# Fitting a minibinder to the strands of glutathione transferase

The binder covers a stretch of beta strands and adjoining loops on glutathione transferase, where a small hydrophobic patch lies among acidic and basic side chains. The starting design is an 87-residue minibinder that lays its fourth helix across this surface, with its second helix at one edge. Every structure here is modelled, and every effect on binding is a computer's judgment of the predicted interface, not a measurement.

Target sequence: MRHDAVGTAPYDACMTDLPQPSEASVSSVEIEHRFEAPLAVVWRAWTDPERVSRWWGSDPDGVVTSAELDVRVGGRFEISFRDPSGDAHTSRGEYLRVEEPDVLDFTWSWESEPGAVSRVTVELVGDGDATVMRFVHGELVGVSSHDYAPGWRRTFGKLDAVLADQR

Starting binder sequence: MEKEAKELIKMFEKDRKNRKKFVKEAVKVLMEFIKEGKSAEEFVEIIRELSGGSSRLVFYIKVAASIAKRKLRKEKKKKGGGTKKKQ

Co-folded model of the target and the binder:
Amino acid sequence: MRHDAVGTAPYDACMTDLPQPSEASVSSVEIEHRFEAPLAVVWRAWTDPERVSRWWGSDPDGVVTSAELDVRVGGRFEISFRDPSGDAHTSRGEYLRVEEPDVLDFTWSWESEPGAVSRVTVELVGDGDATVMRFVHGELVGVSSHDYAPGWRRTFGKLDAVLADQR
Amino acid sequence: MEKEAKELIKMFEKDRKNRKKFVKEAVKVLMEFIKEGKSAEEFVEIIRELSGGSSRLVFYIKVAASIAKRKLRKEKKKKGGGTKKKQ
Repeated sequence: MRHDAVGTAPYDACMTDLPQPSEASVSSVEIEHRFEAPLAVVWRAWTDPERVSRWWGSDPDGVVTSAELDVRVGGRFEISFRDPSGDAHTSRGEYLRVEEPDVLDFTWSWESEPGAVSRVTVELVGDGDATVMRFVHGELVGVSSHDYAPGWRRTFGKLDAVLADQR
Repeated sequence: MEKEAKELIKMFEKDRKNRKKFVKEAVKVLMEFIKEGKSAEEFVEIIRELSGGSSRLVFYIKVAASIAKRKLRKEKKKKGGGTKKKQ
């Protein structure tokens, strides 16, 4: 079963260029992305269960089957979806920071691997009718960011399409 | 450029959670530099070098540069649109 929007792969240490211990042999996915939608609209896309249901998951043909979000510090979220193959996935976490309209910070785990907890930070800045996002999915123990970034980029491409449909 | 960049870096490090205030100050600095004919992109690179490649700081400075450019285009449009007759 595949994690979230990215696959899992061993971190390649053959070059002996190991990451600094300050990251505890972990990696992160960091993506800057520009959405052609106003800040408040992008915030709702991340925080409204109905809107999240339209874009969550990296498979373009995947279907969200439930989305429960309690968007407040200490609140929890749980989003379930299926691949076209019928495989089911559930991601969940706890909100650590909710600073509308520009910061969302939460923990992340798969239902199938509850002990593998990571962290996502979303930072949004409005620029006229557009929004620029800094997205960081960090604390990914034993994995390489090279293997996770494509899945998230596909997921944000789905969000781009949803936002364009609303214009 | 270097002095203003160091001040912004110092501000960012001192209050990392007040992003709105930081962006507003960075926009002001960038607007003044652009009005003087200086490159916003050069300022971004100076920030990158002086901060040791801080991706978060560089992100906010790049967005501030985009905002500054947009605000200056808007100022030119308003001034070029003429003045309503005063009573």

Target residues are always labelled as such, and all others belong to the binder. Each variant is made from, and compared with, the best design so far.

## Helix 4 along the strands

Q: S66, on helix 4, hydrogen bonds to target D127. What follows from S to A at position 66?

A: Predicted affinity decreases sharply, and the model cannot place the binder reliably. Alanine lacks the serine hydroxyl, which suggests that the bond to target D127 helps locate the helix. The edit is dropped.

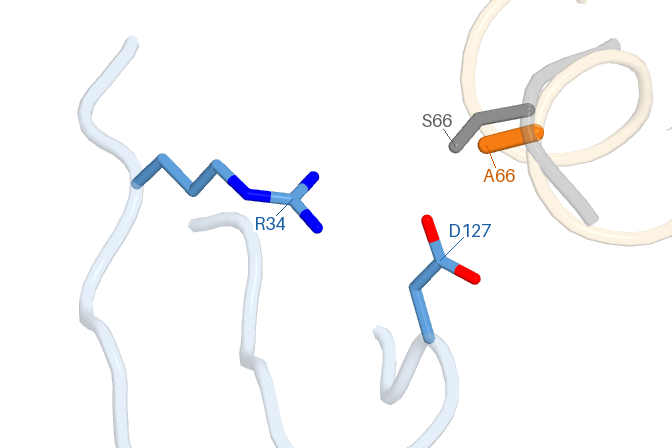
S to A at position 66, with the old side chain in gray, the new one in orange, and target R34 and D127 in blue. The close-ups each come from a single predicted structure, whose polar contacts are dashed; the description keeps to bonds found in a majority of the models.

Q: On the same helix, F59 rests against target E32, V125, V132, M133 and R134, while R70 forms a salt bridge with target D127 and touches target G128. How do F to I at position 59 and R to H at position 70 fare?

A: The calculation strongly disfavors the pair and finds no dependable binding position. Isoleucine lacks the broad ring, and histidine is shorter than arginine and mostly neutral, so either loss could be responsible. Neither edit is kept.

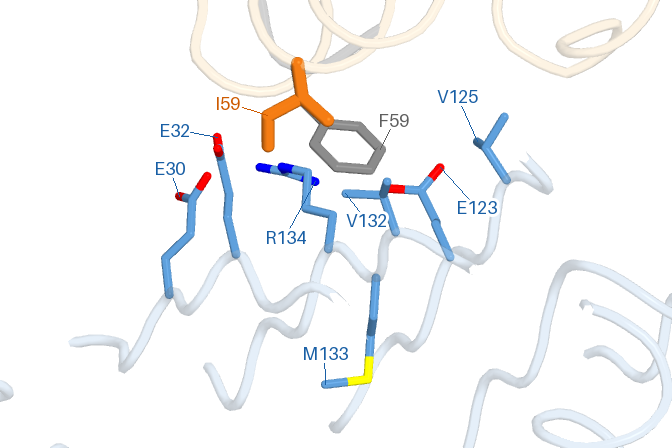
F to I at position 59, shown with target E32, V125, V132, M133 and R134.

Q: Earlier in helix 4, S55 hydrogen bonds to target E30 and R134. R56 pairs with target E123 and lies against target R134 despite their shared charge. What comes of S to V at position 55 with R to K at position 56?

A: This variant is predicted to bind much more weakly and is set aside. K56 retains the arginine's contacts, but V55 only grazes target E30. The missing serine hydrogen bonds are a plausible cause, although the lysine may contribute.

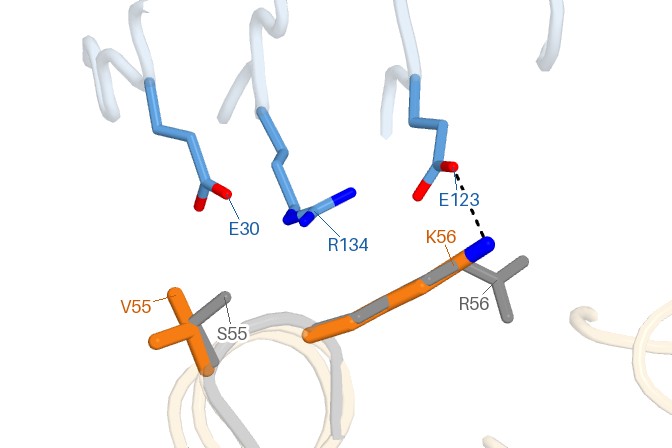
S to V at position 55 and R to K at position 56, with target E30, E123 and R134.

Q: S66 and R70 both engage target D127. What is the effect of S to R at position 66 and R to L at position 70?

A: The edits are expected to reduce affinity and are dropped. R66 sits near the positive target R34, and L70 hardly reaches target D127. Repulsion and lost polar contacts probably hurt, but they do not explain why the decline is milder than with A66 alone.

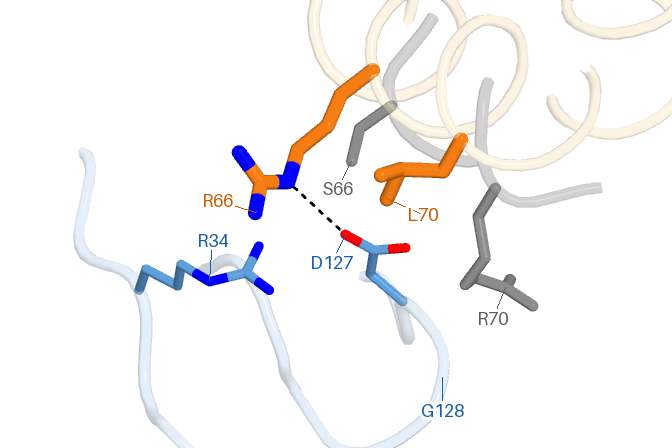
S to R at position 66 and R to L at position 70, with target R34, D127 and G128.

## The aromatic residues of helix 4

Q: Y60 hydrogen bonds to target E123 and lies against it and target V125, while I67 touches target D127. What happens with Y to H at position 60 and I to R at position 67?

A: By the model, binding is far less likely, and no trustworthy complex emerges. Histidine may cover the valine poorly, and arginine may not fit where isoleucine does, even beside an acid. The starting design stays.

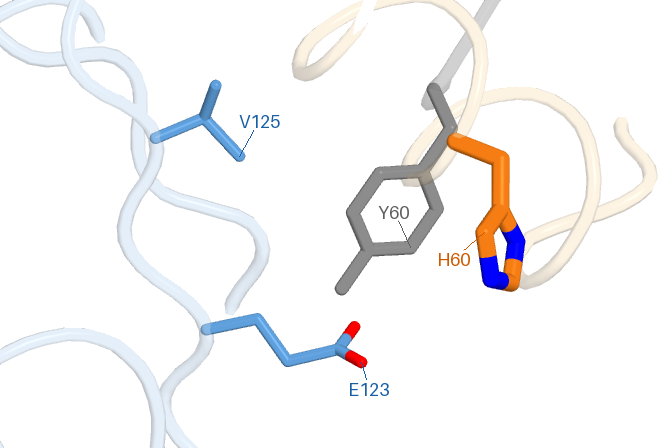
Y to H at position 60, shown with target E123 and V125.

Q: F59 and F60's neighbourhood on the target includes V125, which both F59 and the present Y60 touch. How does the binder respond to F to V at position 59 and Y to P at position 60?

A: There is a large decrease in predicted affinity, with no reliable placement, so both edits are discarded. The variant removes both rings and puts proline inside a helix, which could disturb the backbone as well as the packing.

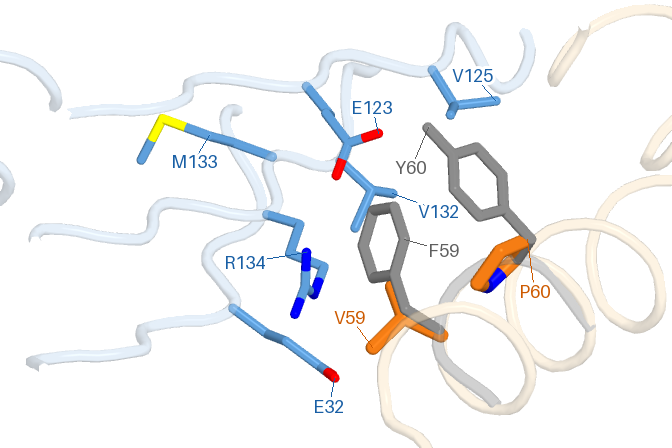
F to V at position 59 and Y to P at position 60, shown with target E32, E123, V125, V132, M133 and R134.

Q: The contacts of F59 include the nonpolar target V125 and V132 and the charged target E32 and R134. What does F to D at position 59 do alone?

A: It is heavily disfavored by the calculation, which gives no convincing complex. A short, charged side chain cannot replace the ring's packing, suggesting that this site needs nonpolar bulk. F59 stays.

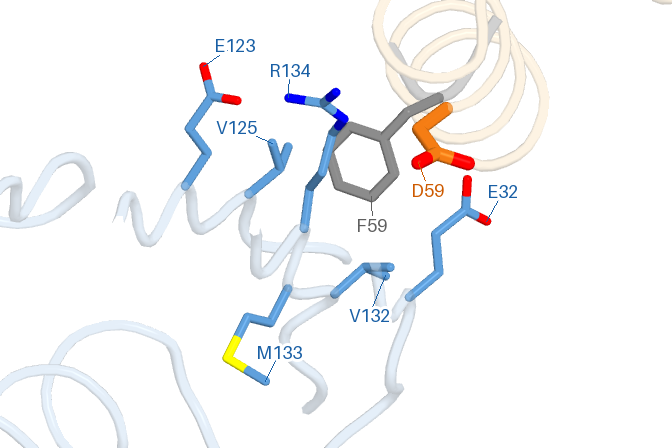
F to D at position 59, shown with target E32, V125, V132, M133 and R134.

Q: Y60 offers a hydrogen bond to target E123 and packing to target E123 and V125. What results from Y to F at position 60?

A: Predicted affinity increases, making this the best design so far. F60 still lies against both residues, without the hydrogen bond. The ring seems to be the useful part, perhaps because the hydroxyl's bond does not repay the cost of shedding water.

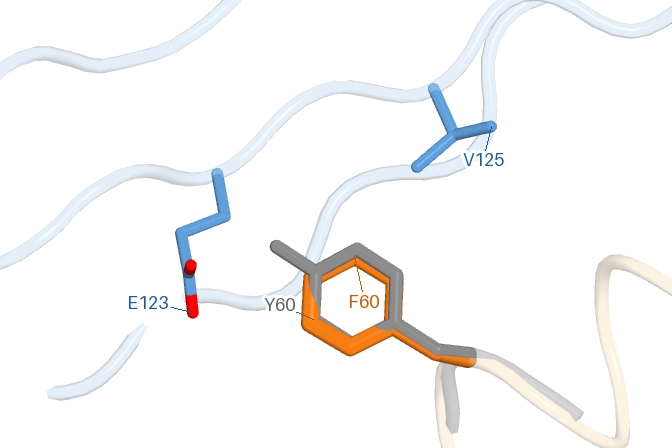
Y to F at position 60, with target E123 and V125.

## The charged residues around target E123

Q: R19, on helix 2, pairs with target E99, touches target V103 and sits near the positive target R97. R56 pairs with target E123 and leans on target R134. What about R to F at position 19 with R to L at position 56?

A: The variant is predicted to bind far more weakly and is not kept. F19 spreads over target D102, V103, E123 and V125, while L56 touches only target R134. K20 gains a salt bridge to target D102, but the new contacts apparently cannot replace the arginines' charge pairing.

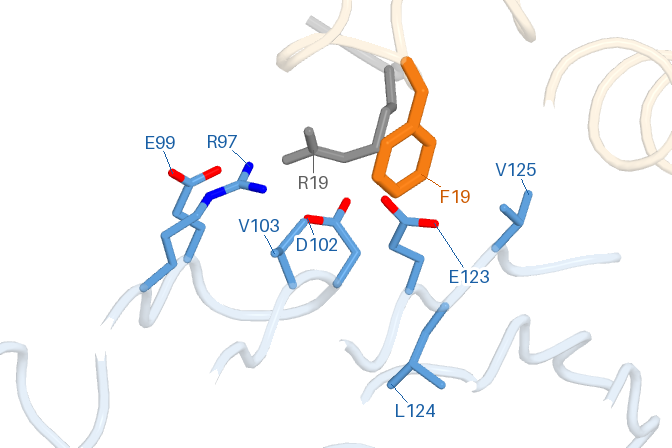
R to F at position 19, with target R97, E99, D102, V103, E123 and V125.

Q: S55 now hydrogen bonds to target E30, and R56 has its salt bridge to target E123. How do S to K at position 55 and R to Y at position 56 fare?

A: They are expected to reduce affinity greatly, and both are dropped. K55 merely brushes target E30 despite the opposite charge. Y56 hydrogen bonds to target E123 and packs against it and target R134. Losing the serine's bond, the salt bridge or both may account for the result.

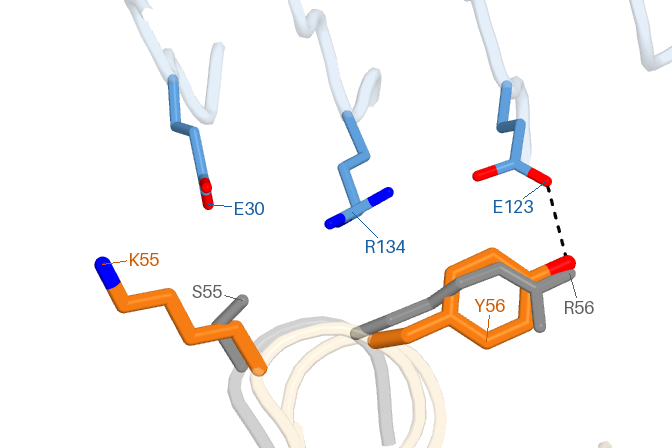
S to K at position 55 and R to Y at position 56, with target E30, E123 and R134.

Q: R56 contacts target E123 and R134, and F59 covers target E32, V132, M133 and R134. What follows from R to Y at position 56 and F to Q at position 59?

A: The model makes this variant much less likely to bind, so it is discarded. The binder lands elsewhere, with Y56 against target R54 and Q59 touching target V63 and hydrogen bonding to the backbone of target G62. The move suggests that the original site has lost its anchoring.

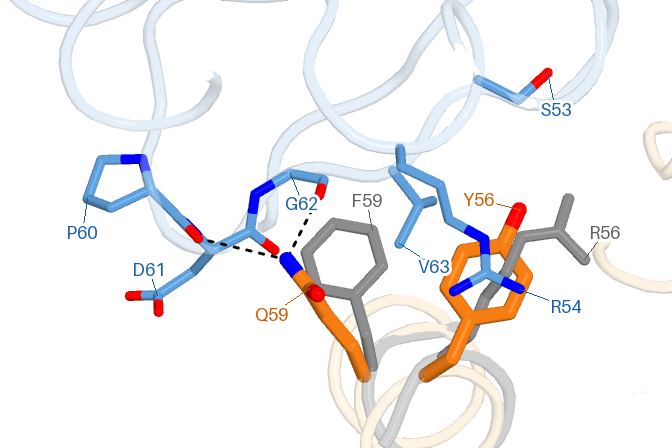
R to Y at position 56 and F to Q at position 59, with target R54, G62 and V63.

Q: R19 and R56 form salt bridges with target E99 and E123, respectively. What is the effect of R to L at position 19 and R to K at position 56?

A: Predicted affinity decreases steeply, and both arginines stay. L19 makes no lasting contact, while K56 keeps the bridge to target E123 but lies near the positive target R97. The loss at position 19 is a likely contributor, though it is not tested alone.

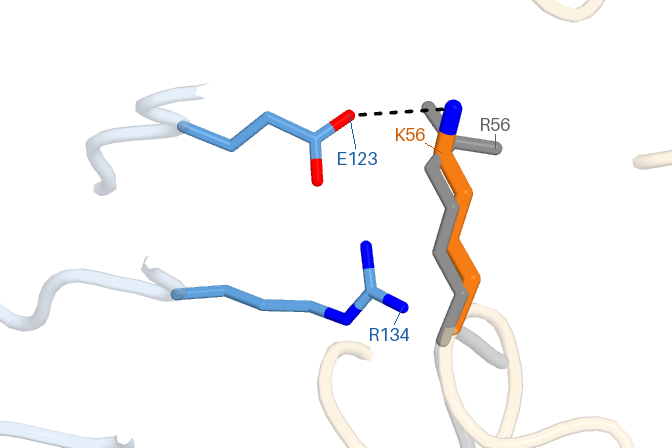
R to K at position 56, with target E123 and R134.

## The helix 2 edge and the valine patch

Q: K17, in a loop, has no stable target contact, and K20, on helix 2, only skims target P101 and D102. What comes of K to E at position 17 and K to R at position 20?

A: The variant is predicted to bind more tightly and becomes the best design so far. E17 forms a salt bridge with target R97, and R20 with target D102. R19 also picks up target E123, which F60 no longer touches. Better charge matching probably helps, though the credit cannot be divided between the edits.

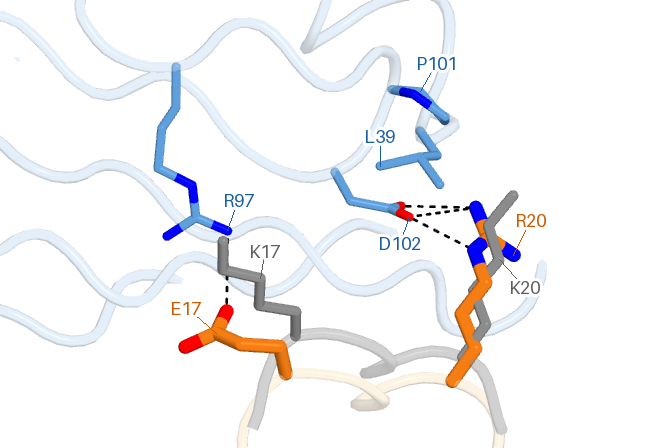
K to E at position 17 and K to R at position 20, with target R97, P101 and D102.

Q: R20 pairs with target D102, and F60 rests on target V125. What happens with R to A at position 20 and F to Y at position 60?

A: Predicted affinity is essentially unchanged, so R20 and F60 remain. A20 loses its contact, but R19 switches from target E123 to target D102, and Y60 hydrogen bonds to target E123. This rearrangement may compensate, or the edits may offset each other.

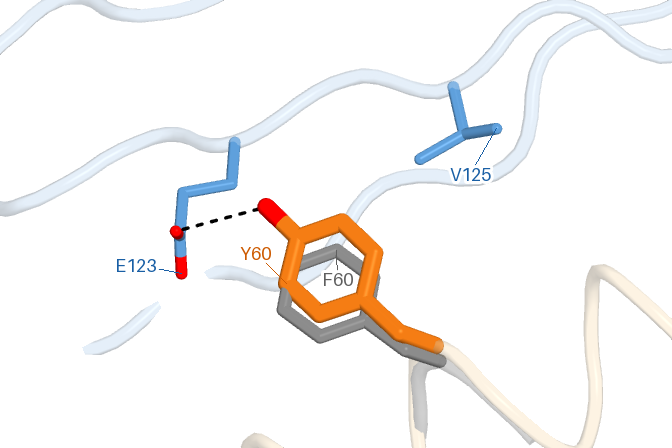
F to Y at position 60, with target E123 and V125.

Q: V63, on helix 4, sits against target V125 and V132, while K85, in the tail, has no regular partner. How do V to A at position 63 and K to P at position 85 fare?

A: The calculation favors them, and both are carried forward. A63 touches only target V125, and P85 has no lasting contact. F59 gains packing against target V125 and R56 against target E123, while R19 trades target E123 for target D102. A smaller side chain may let the helix settle better, though the proline could also matter.

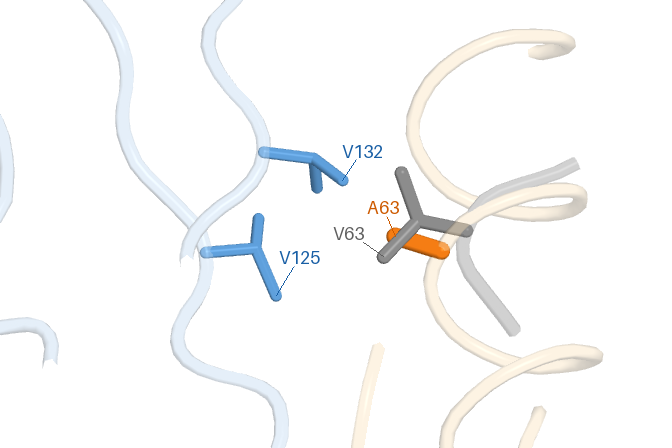
V to A at position 63, with target V125 and V132.

## The arginines of helix 4

Q: R56 pairs with target E123, and R70 pairs with target D127 while packing against it and target G128. What results from R to K at position 56 and R to M at position 70?

A: A large reduction in affinity is expected, and neither edit is kept. K56 preserves its salt bridge, whereas M70 preserves only the packing. This suggests that charge matters at position 70, although every variant containing K56 has fared badly.

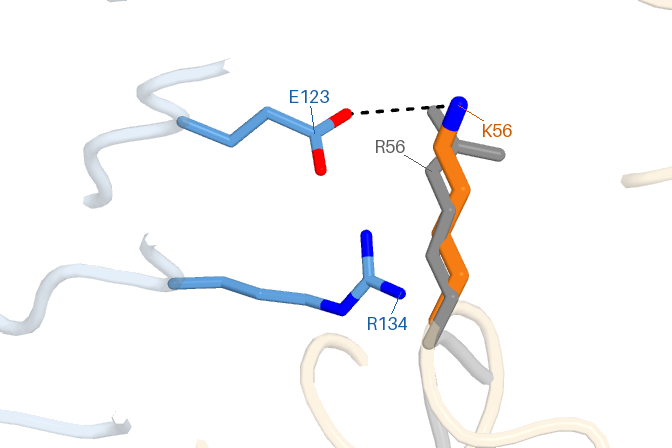
R to K at position 56, shown with target E123 and R134.

Q: R56 lies against target E123 and R134, and F59 spans the patch around target V132. What about R to M at position 56 with F to L at position 59?

A: The pair is strongly disfavored by the calculation and is dropped. The binder shifts, leaving L59 on target E123 and V125 and M56 scarcely reaching target R97, D102 and V103. S55 loses its hydrogen bonds, while K62 and R70 approach the positive target R134 and R34, respectively. The salt bridge, the ring or both probably keep the helix aligned.

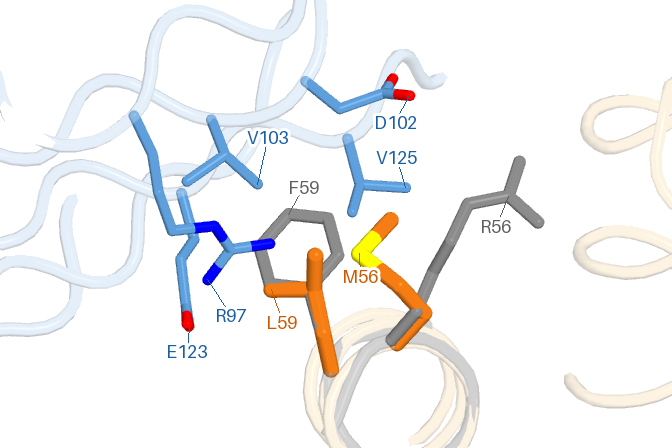
R to M at position 56 and F to L at position 59, with target R97, D102, V103, E123 and V125.

## The whole interface

The best design overall carries K to E at position 17, K to R at position 20, Y to F at position 60, V to A at position 63 and K to P at position 85. It is predicted to bind far more tightly than the starting design, and its interface is modelled with confidence.

Final binder sequence: MEKEAKELIKMFEKDRENRRKFVKEAVKVLMEFIKEGKSAEEFVEIIRELSGGSSRLVFFIKAAASIAKRKLRKEKKKKGGGTKPKQ

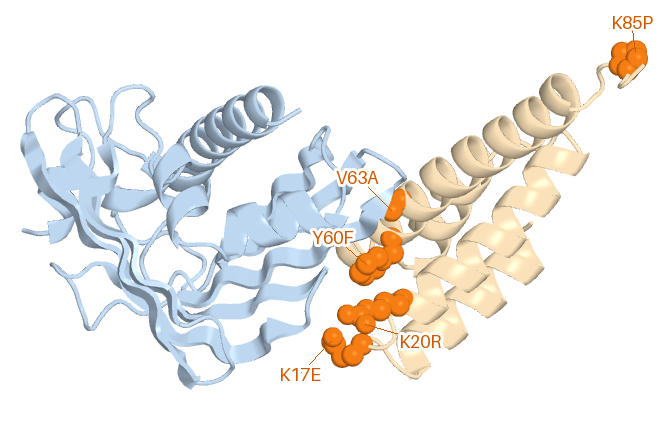
The final complex, with the target in pale blue, the binder in pale orange and the side chains that differ from the start as orange spheres.

The predictions favor a helix with a nonpolar center: F59 over the patch around target V132, and F60 and a small A63 against target V125. Around it they favor matched polar groups, with S55 bonding to target E30 and R134, R56 pairing with target E123, and S66 and R70 holding target D127. K62 pairs with target E32 but is never edited. At the helix 2 edge, the preferred charges are an acid at position 17 for target R97 and arginines at positions 19 and 20 for target E99 and D102.

The clearest things to avoid, each tested alone, are aspartate at position 59 and loss of the hydroxyl at position 66. Paired edits give less direct warnings against smaller nonpolar residues at position 59, proline in helix 4, larger side chains in place of the serines, and replacing R19, R56 or R70, even with lysine at position 56.